The starting design was a 92-residue helical minibinder directed at a HigB family toxin from a bacterial type II toxin-antitoxin system.

Target sequence: MRIFFMRIVSRKAVREATAEHPEWGASLNAWYKIAKNADWKNFADVRNSWKNSDVVGRFVVFDISHNRCRLIATIKYKWRMVYIRRVLSHAEYDEEEWQKS

Starting binder sequence: MTVKELVKAAIKVAKKLLGEEKLKEFKEVIEDIGEDNIKLFVDPLKKVPFEKALPYFLALLLSAISKDKKKEEEYDKIFEKGDKEADKAKSQ

Co-folded model of the target and the binder:
Amino acid sequence: MRIFFMRIVSRKAVREATAEHPEWGASLNAWYKIAKNADWKNFADVRNSWKNSDVVGRFVVFDISHNRCRLIATIKYKWRMVYIRRVLSHAEYDEEEWQKS
Amino acid sequence: MTVKELVKAAIKVAKKLLGEEKLKEFKEVIEDIGEDNIKLFVDPLKKVPFEKALPYFLALLLSAISKDKKKEEEYDKIFEKGDKEADKAKSQ
């Protein structure tokens, strides 16, 4: 069986979110390591890796740092790529502005 | 650099490196990713010289289409190096 890793675009998005919100840093880094080492073929695999995840439109939304942080991604399963679109506070996420882009 | 400039350069290099079937798959990856997502790759690299950014972008795409585990790992190492360099560059 061949082991495949997801390619995350980008590490900088995680570091910038951590710099802005150091209290999210440990959870964001845990998410990054899990995603980077995952072989996500579909959303069921994503849920198995990170239970607090949901599909919202064309996005996958990860609940991070005990619901304080929402990481919004698009996942290209065919190519094993994860694109970090936004990293938002819970309040910013509830404003739903991110869905329009 | 722009997404269009990077994509055009990447295809030009890919034409020299790949056979017809692989080049078709290479172009398919670019189309499926889409400009908005490629911009997420480009923006962290705006402070990085184009000559360095292009190999990192190529590595992302070539790794994605590789069926050879050894080649895939080699390209992924290059991608990871670029990801770390983009991480160290100023975001502004």

Binder helix 2 lay against target W79, helix 3 against target Y83 and R85, and helix 4 against target R7, W79 and M81. Helix 5 presented acidic side chains to target R7, R11, R15, K36 and R80. All structures were computed, and each edit's effect was judged from the modelled interface rather than measured. Residues below are the binder's unless assigned to the target.

## Variant 1: V29S + L40F

V29 rested on target W79, and L40 on target Y83 and R85. Replacing both was predicted to weaken binding greatly, and no reliable pose emerged. The polar serine or the bulky ring may have disturbed packing, but their effects could not be separated.

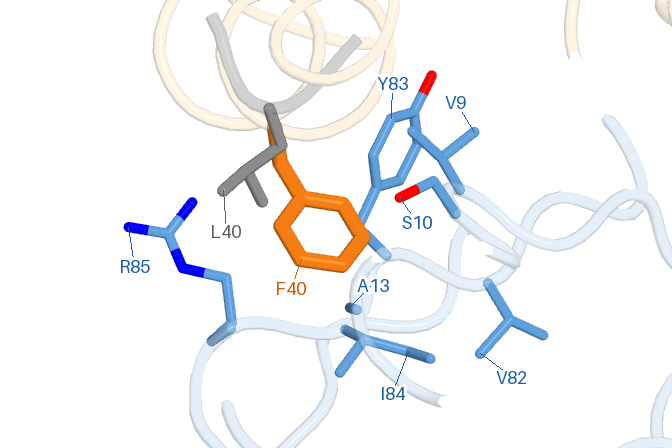
L40F overlaid on the earlier pose near target Y83 and R85, with the old side chain gray, the new one orange and target residues blue. Only one of the repeated predictions is pictured each time, with dashes for its possible hydrogen bonds; the text goes by what most predictions agree on, which may be fewer bonds.

## Variant 2: L40M + S63T

L40 was changed again, alongside S63, which hydrogen-bonded to target R7. The pair was predicted to weaken binding sharply, leaving the binder's placement uncertain. A longer chain at 40 or an added methyl at 63 may have fitted poorly.

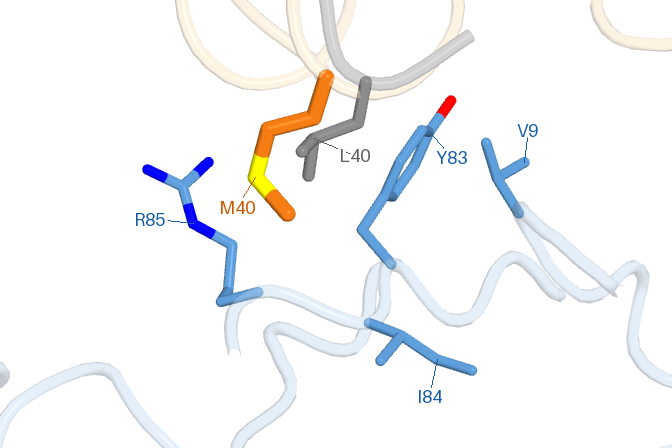
L40M overlaid on the earlier pose near target V9, Y83 and R85.

## Variant 3: D76T + K77E

D76 formed a salt bridge with target R7, while K77 had no stable contact. These edits were predicted to strengthen binding and were carried forward. T76 hydrogen-bonded to target R7 and packed against it and target F5, perhaps suiting a partly nonpolar patch. E77 made no contact, though its charge may have complemented the basic target.

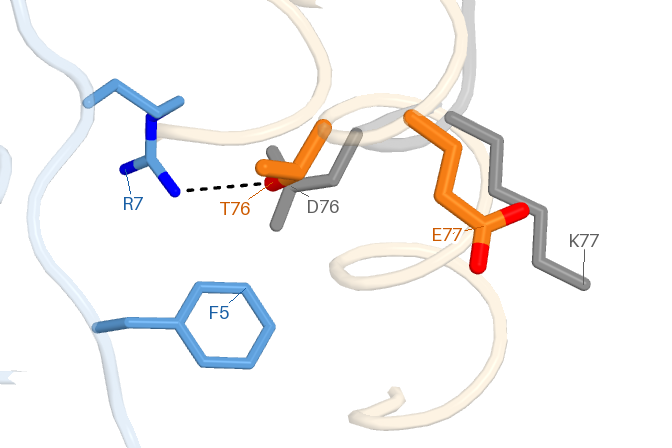
D76T + K77E with target F5 and R7.

## Variant 4: A64F + D87W

A64 lay against target W79, and D87 paired with target R15. Binding was predicted to weaken severely, with no dependable pose. Crowding at 64, the loss of an acid at 87, or both could have been responsible.

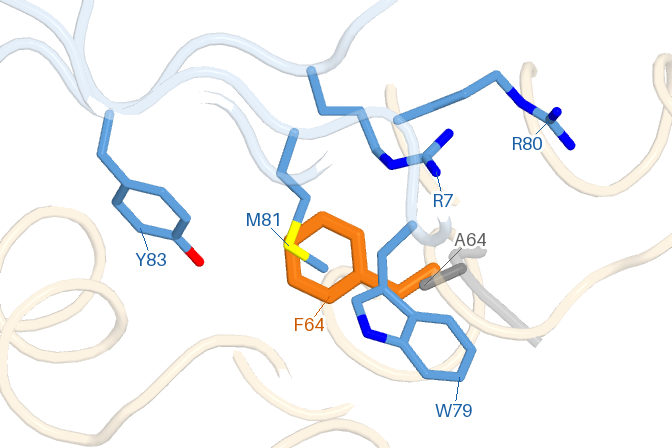
A64F overlaid on the earlier pose near target R7, W79 and M81.

## Variant 5: L40Q

This edit changed only the leucine lying on target Y83 and R85. It was predicted to weaken binding greatly, and the complex could not be modelled with confidence. A polar amide probably suited this packing site poorly.

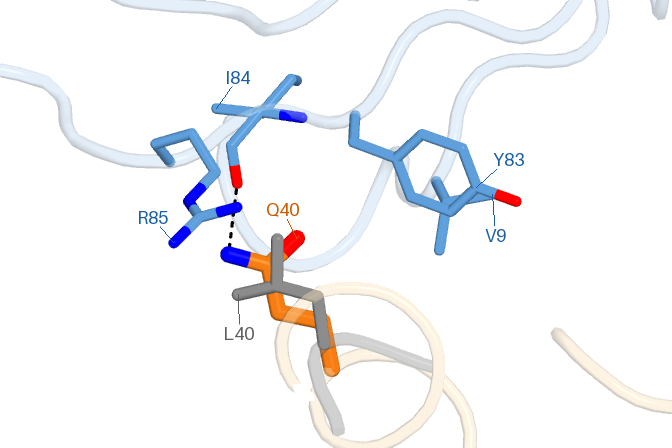
L40Q near target V9, Y83 and R85.

## Variant 6: K15E + P44D

K15 had no lasting target contact, and P44 touched target K12. Together the edits were predicted to strengthen binding, giving a new running best. D44 kept that packing and added hydrogen bonds to target S10 and, through backbone, target K12. These bonds offered a likely explanation, although E15, still out of contact, also made the binder more negative.

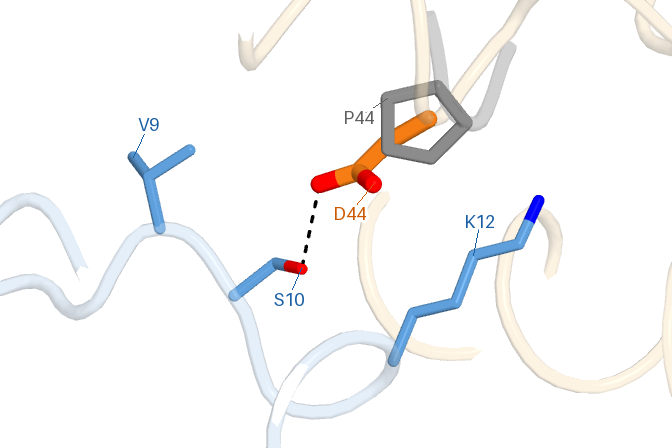
P44D with target V9, S10 and K12.

## Variant 7: T76W + K84Q

T76 now only grazed target R7, while K84 lay against the like-charged target R11. The variant was predicted to weaken binding. W76 packed on target R7, but Q84 lost contact, and E25 no longer touched target W79. Lost packing may have outweighed any relief of charge repulsion.

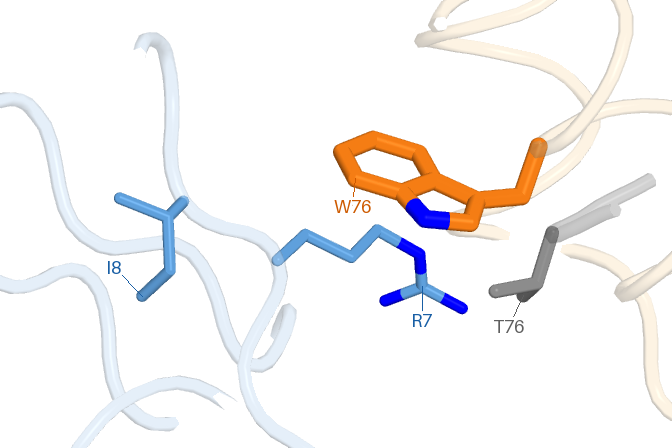
T76W with target R7 and I8.

## Variant 8: K81Q + K90N

K81 made no persistent contact, whereas K90 formed a salt bridge with target E16. Removing both lysines was predicted to strengthen binding, and this became the running best. N90 packed on target K12, Q81 stayed clear, and E72 regained a salt bridge with target R80. Reduced positive charge may have helped against this basic surface.

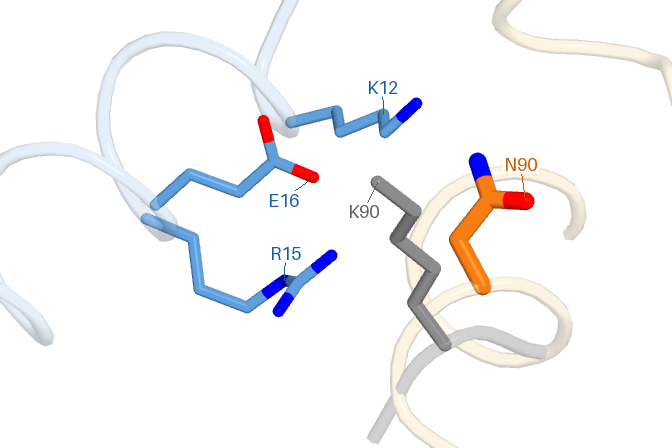
K90N with target K12, R15 and E16.

## Variant 9: E28N + E80K

E28 paired with target K78 and packed on target W79, while E80 paired with target R11 and K36. The edits were predicted to weaken binding substantially. Neither new residue held a contact, so the lost salt bridges, compounded by a charge reversal, were the likely cause.

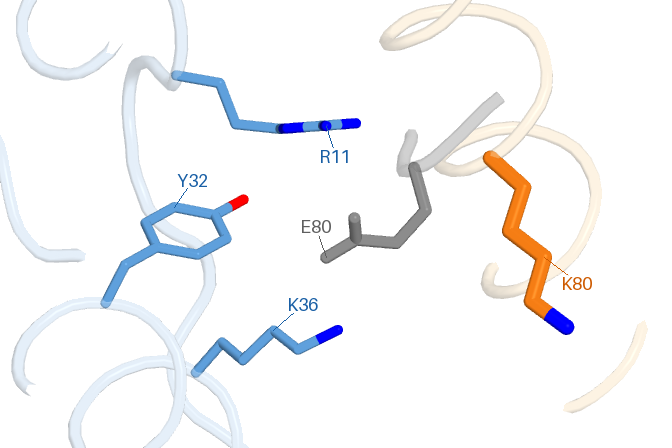
E80K with target R11, Y32 and K36.

## Variant 10: D36E + T76I

D36 made a salt bridge with target R58 and a backbone hydrogen bond with target R85. T76 packed on target R7 and hydrogen-bonded to it. Binding was predicted to weaken markedly. Both positions lost their contacts, suggesting that the shorter acid, the hydroxyl, or both had mattered.

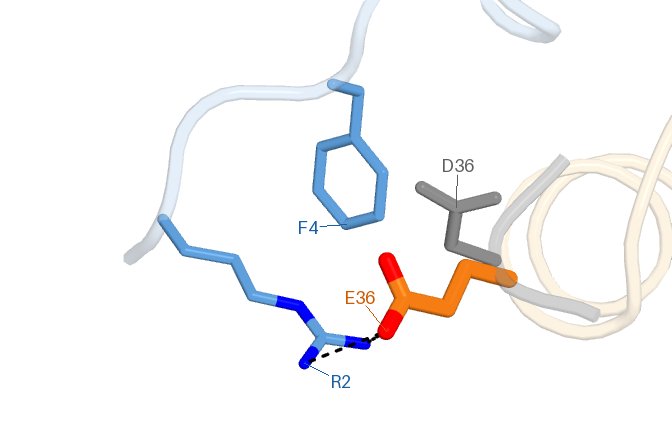
D36E near target R2 and F4, with the old binder overlaid on the new pose.

## Variant 11: E28Q + A64L

E28 engaged target K78 and W79, and A64 also touched that tryptophan. This combination was predicted to weaken binding greatly and yielded no trustworthy pose. Neutralizing 28 and enlarging 64 had each featured in an earlier setback, so either could have contributed.

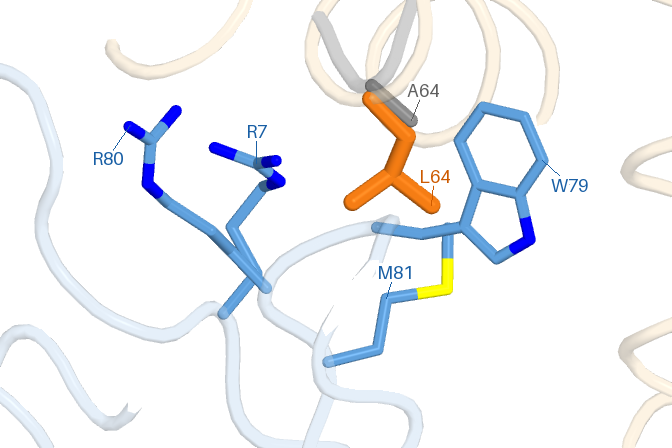
A64L overlaid on the earlier pose near target R7, W79 and M81.

## Variant 12: L40A + E72W

L40 packed on target Y83 and R85, and E72 paired with target R7 and R80. The variant was predicted to leave binding essentially unchanged and was not retained. A40 only brushed target R85, while W72 covered target F4, F5 and R7 and hydrogen-bonded to the backbone of target I3. Gains may have offset losses, or position 40 may tolerate shrinking better than added bulk or polarity.

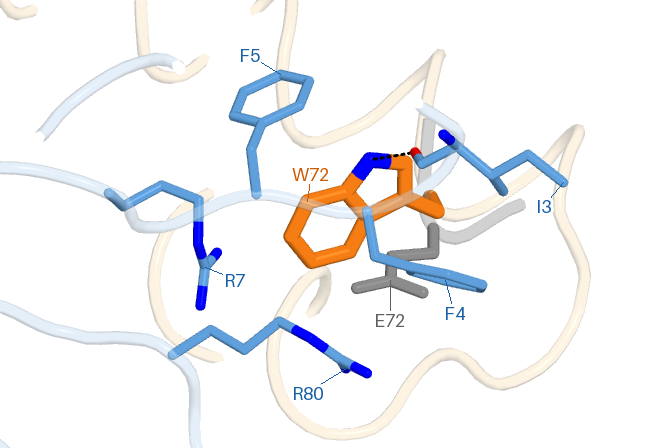
E72W with target I3, F4, F5, R7 and R80.

## Variant 13: I65V + K84Q

I65 made marginal contact with target W79, and K84 lay on target R11. These edits were predicted to weaken binding. Neither replacement kept a contact. K84Q had now appeared in two unfavorable variants, hinting that the lysine's packing was useful, though it was never edited alone.

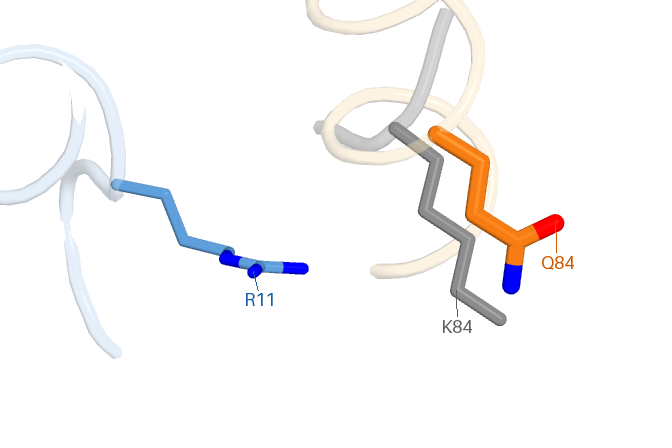
K84Q with target R11.

## Variant 14: V29A

V29 was among the residues surrounding target W79. Trimming it was predicted to have little effect on binding, and the running best stood. A29 still reached the ring and I65 gained packing there, so a smaller nonpolar residue apparently sufficed.

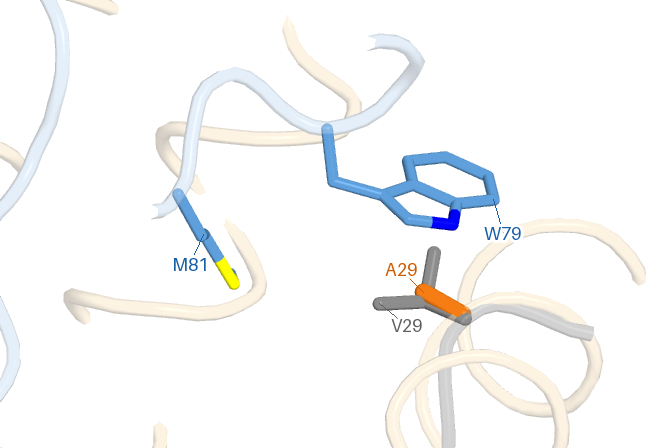
V29A with target W79 and M81.

## Variant 15: D83W

D83 engaged target R11 through packing, a salt bridge and a hydrogen bond to its backbone. With tryptophan there, predicted binding stayed about level, and the edit was dropped. W83 packed along target V9, S10 and R11 and hydrogen-bonded to the backbone of target I8, plausibly compensating for the lost charge pair.

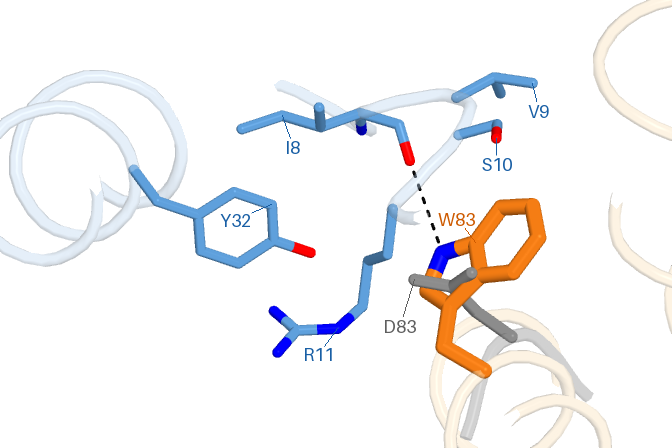
D83W with target I8, V9, S10, R11 and Y32.

## Variant 16: F41L

F41 rested on target V9. The edit was predicted neither to strengthen nor to weaken binding appreciably, and was not kept. L41 made the same contact, suggesting that an aromatic ring was unnecessary.

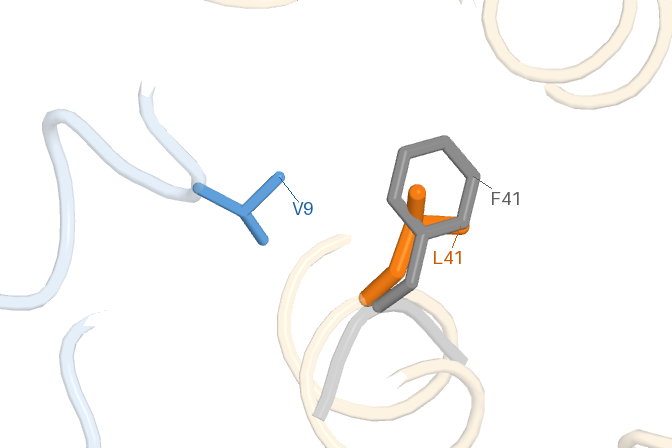
F41L with target V9.

## Variant 17: L45Y

L45 had no steady contact with the target. Tyrosine was predicted to strengthen binding and entered the running best. Y45 made no contact either, but K69 and E73 gained hydrogen bonds to the backbone of target I3 and R2, respectively. The effect was presumably indirect, and the contacts did not reveal how it arose.

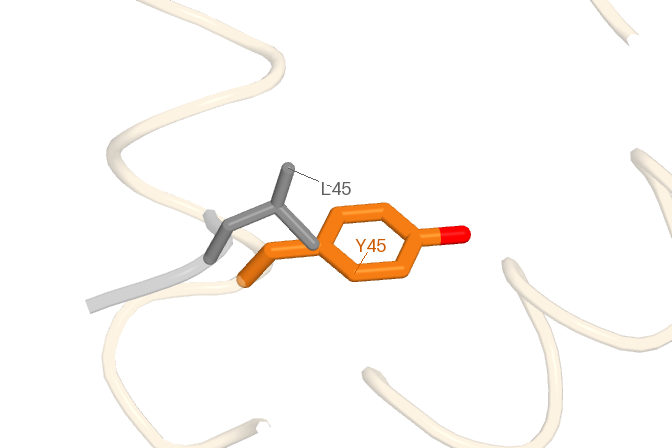
L45Y, with no target residue close enough to be drawn.

## Variant 18: D44E

D44 hydrogen-bonded to target S10 and packed on target K12. Lengthening it was predicted to weaken binding drastically, and no convincing pose remained. Because the charge was preserved, the carboxylate's exact position probably mattered.

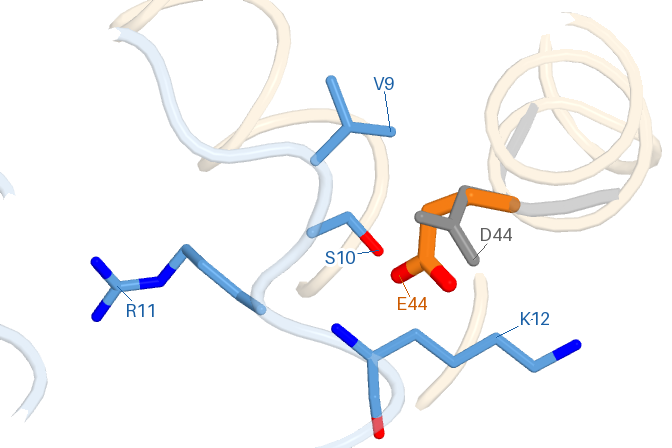
D44E overlaid on the earlier pose near target S10, R11 and K12.

## Variant 19: D44T

The same aspartate, beside target S10 and K12, became threonine. This too was predicted to weaken binding greatly, leaving the pose unresolved. A branched, neutral side chain apparently could not stand in for the short acid.

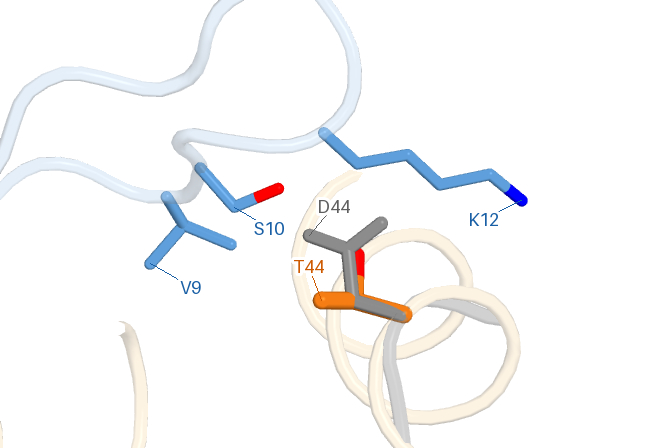
D44T overlaid on the earlier pose near target V9, S10 and K12.

## The resulting design and the target's preferences

The best design overall was variant 17, carrying K15E + P44D + L45Y + D76T + K77E + K81Q + K90N. It was predicted to bind far more strongly than the start, through a confidently modelled interface.

Final binder sequence: MTVKELVKAAIKVAEKLLGEEKLKEFKEVIEDIGEDNIKLFVDDYKKVPFEKALPYFLALLLSAISKDKKKEEEYTEIFEQGDKEADKANSQ

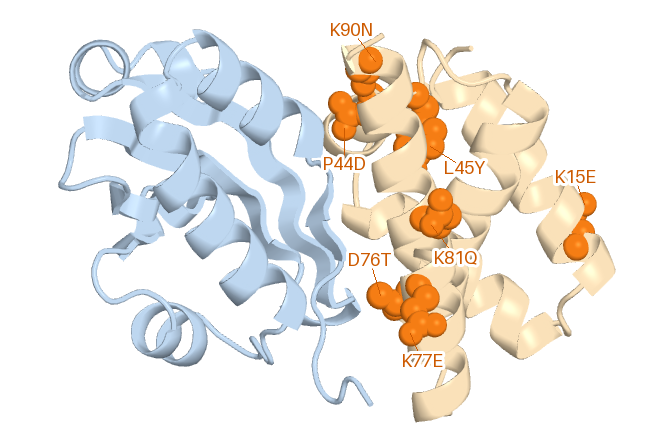
The whole final complex, with the target pale blue, the binder pale orange and side chains that differ from the start as orange spheres.

The predictions favored compact nonpolar packing around target W79 and Y83, with valine or alanine at 29, alanine at 64 and leucine at 40. Target V9 accepted phenylalanine or leucine at 41. Position 44 called for aspartate beside target S10 and K12, and threonine at 76 appeared to suit target F5 and R7. The basic surface was matched by E28, D36, E80 and D87, facing target K78, R58, R2 and R15, respectively, in the final model. Removing lysines at 15, 77, 81 and 90 accompanied predicted gains, and tyrosine at 45 helped without touching the target.

The predictions argued most directly against glutamine at 40 and glutamate or threonine at 44. Evidence from paired edits, and therefore less certain, also discouraged bulk at 40 or 64, large nonpolar residues at 76, replacing K84, and altering the acids at 28, 36, 80 or 87.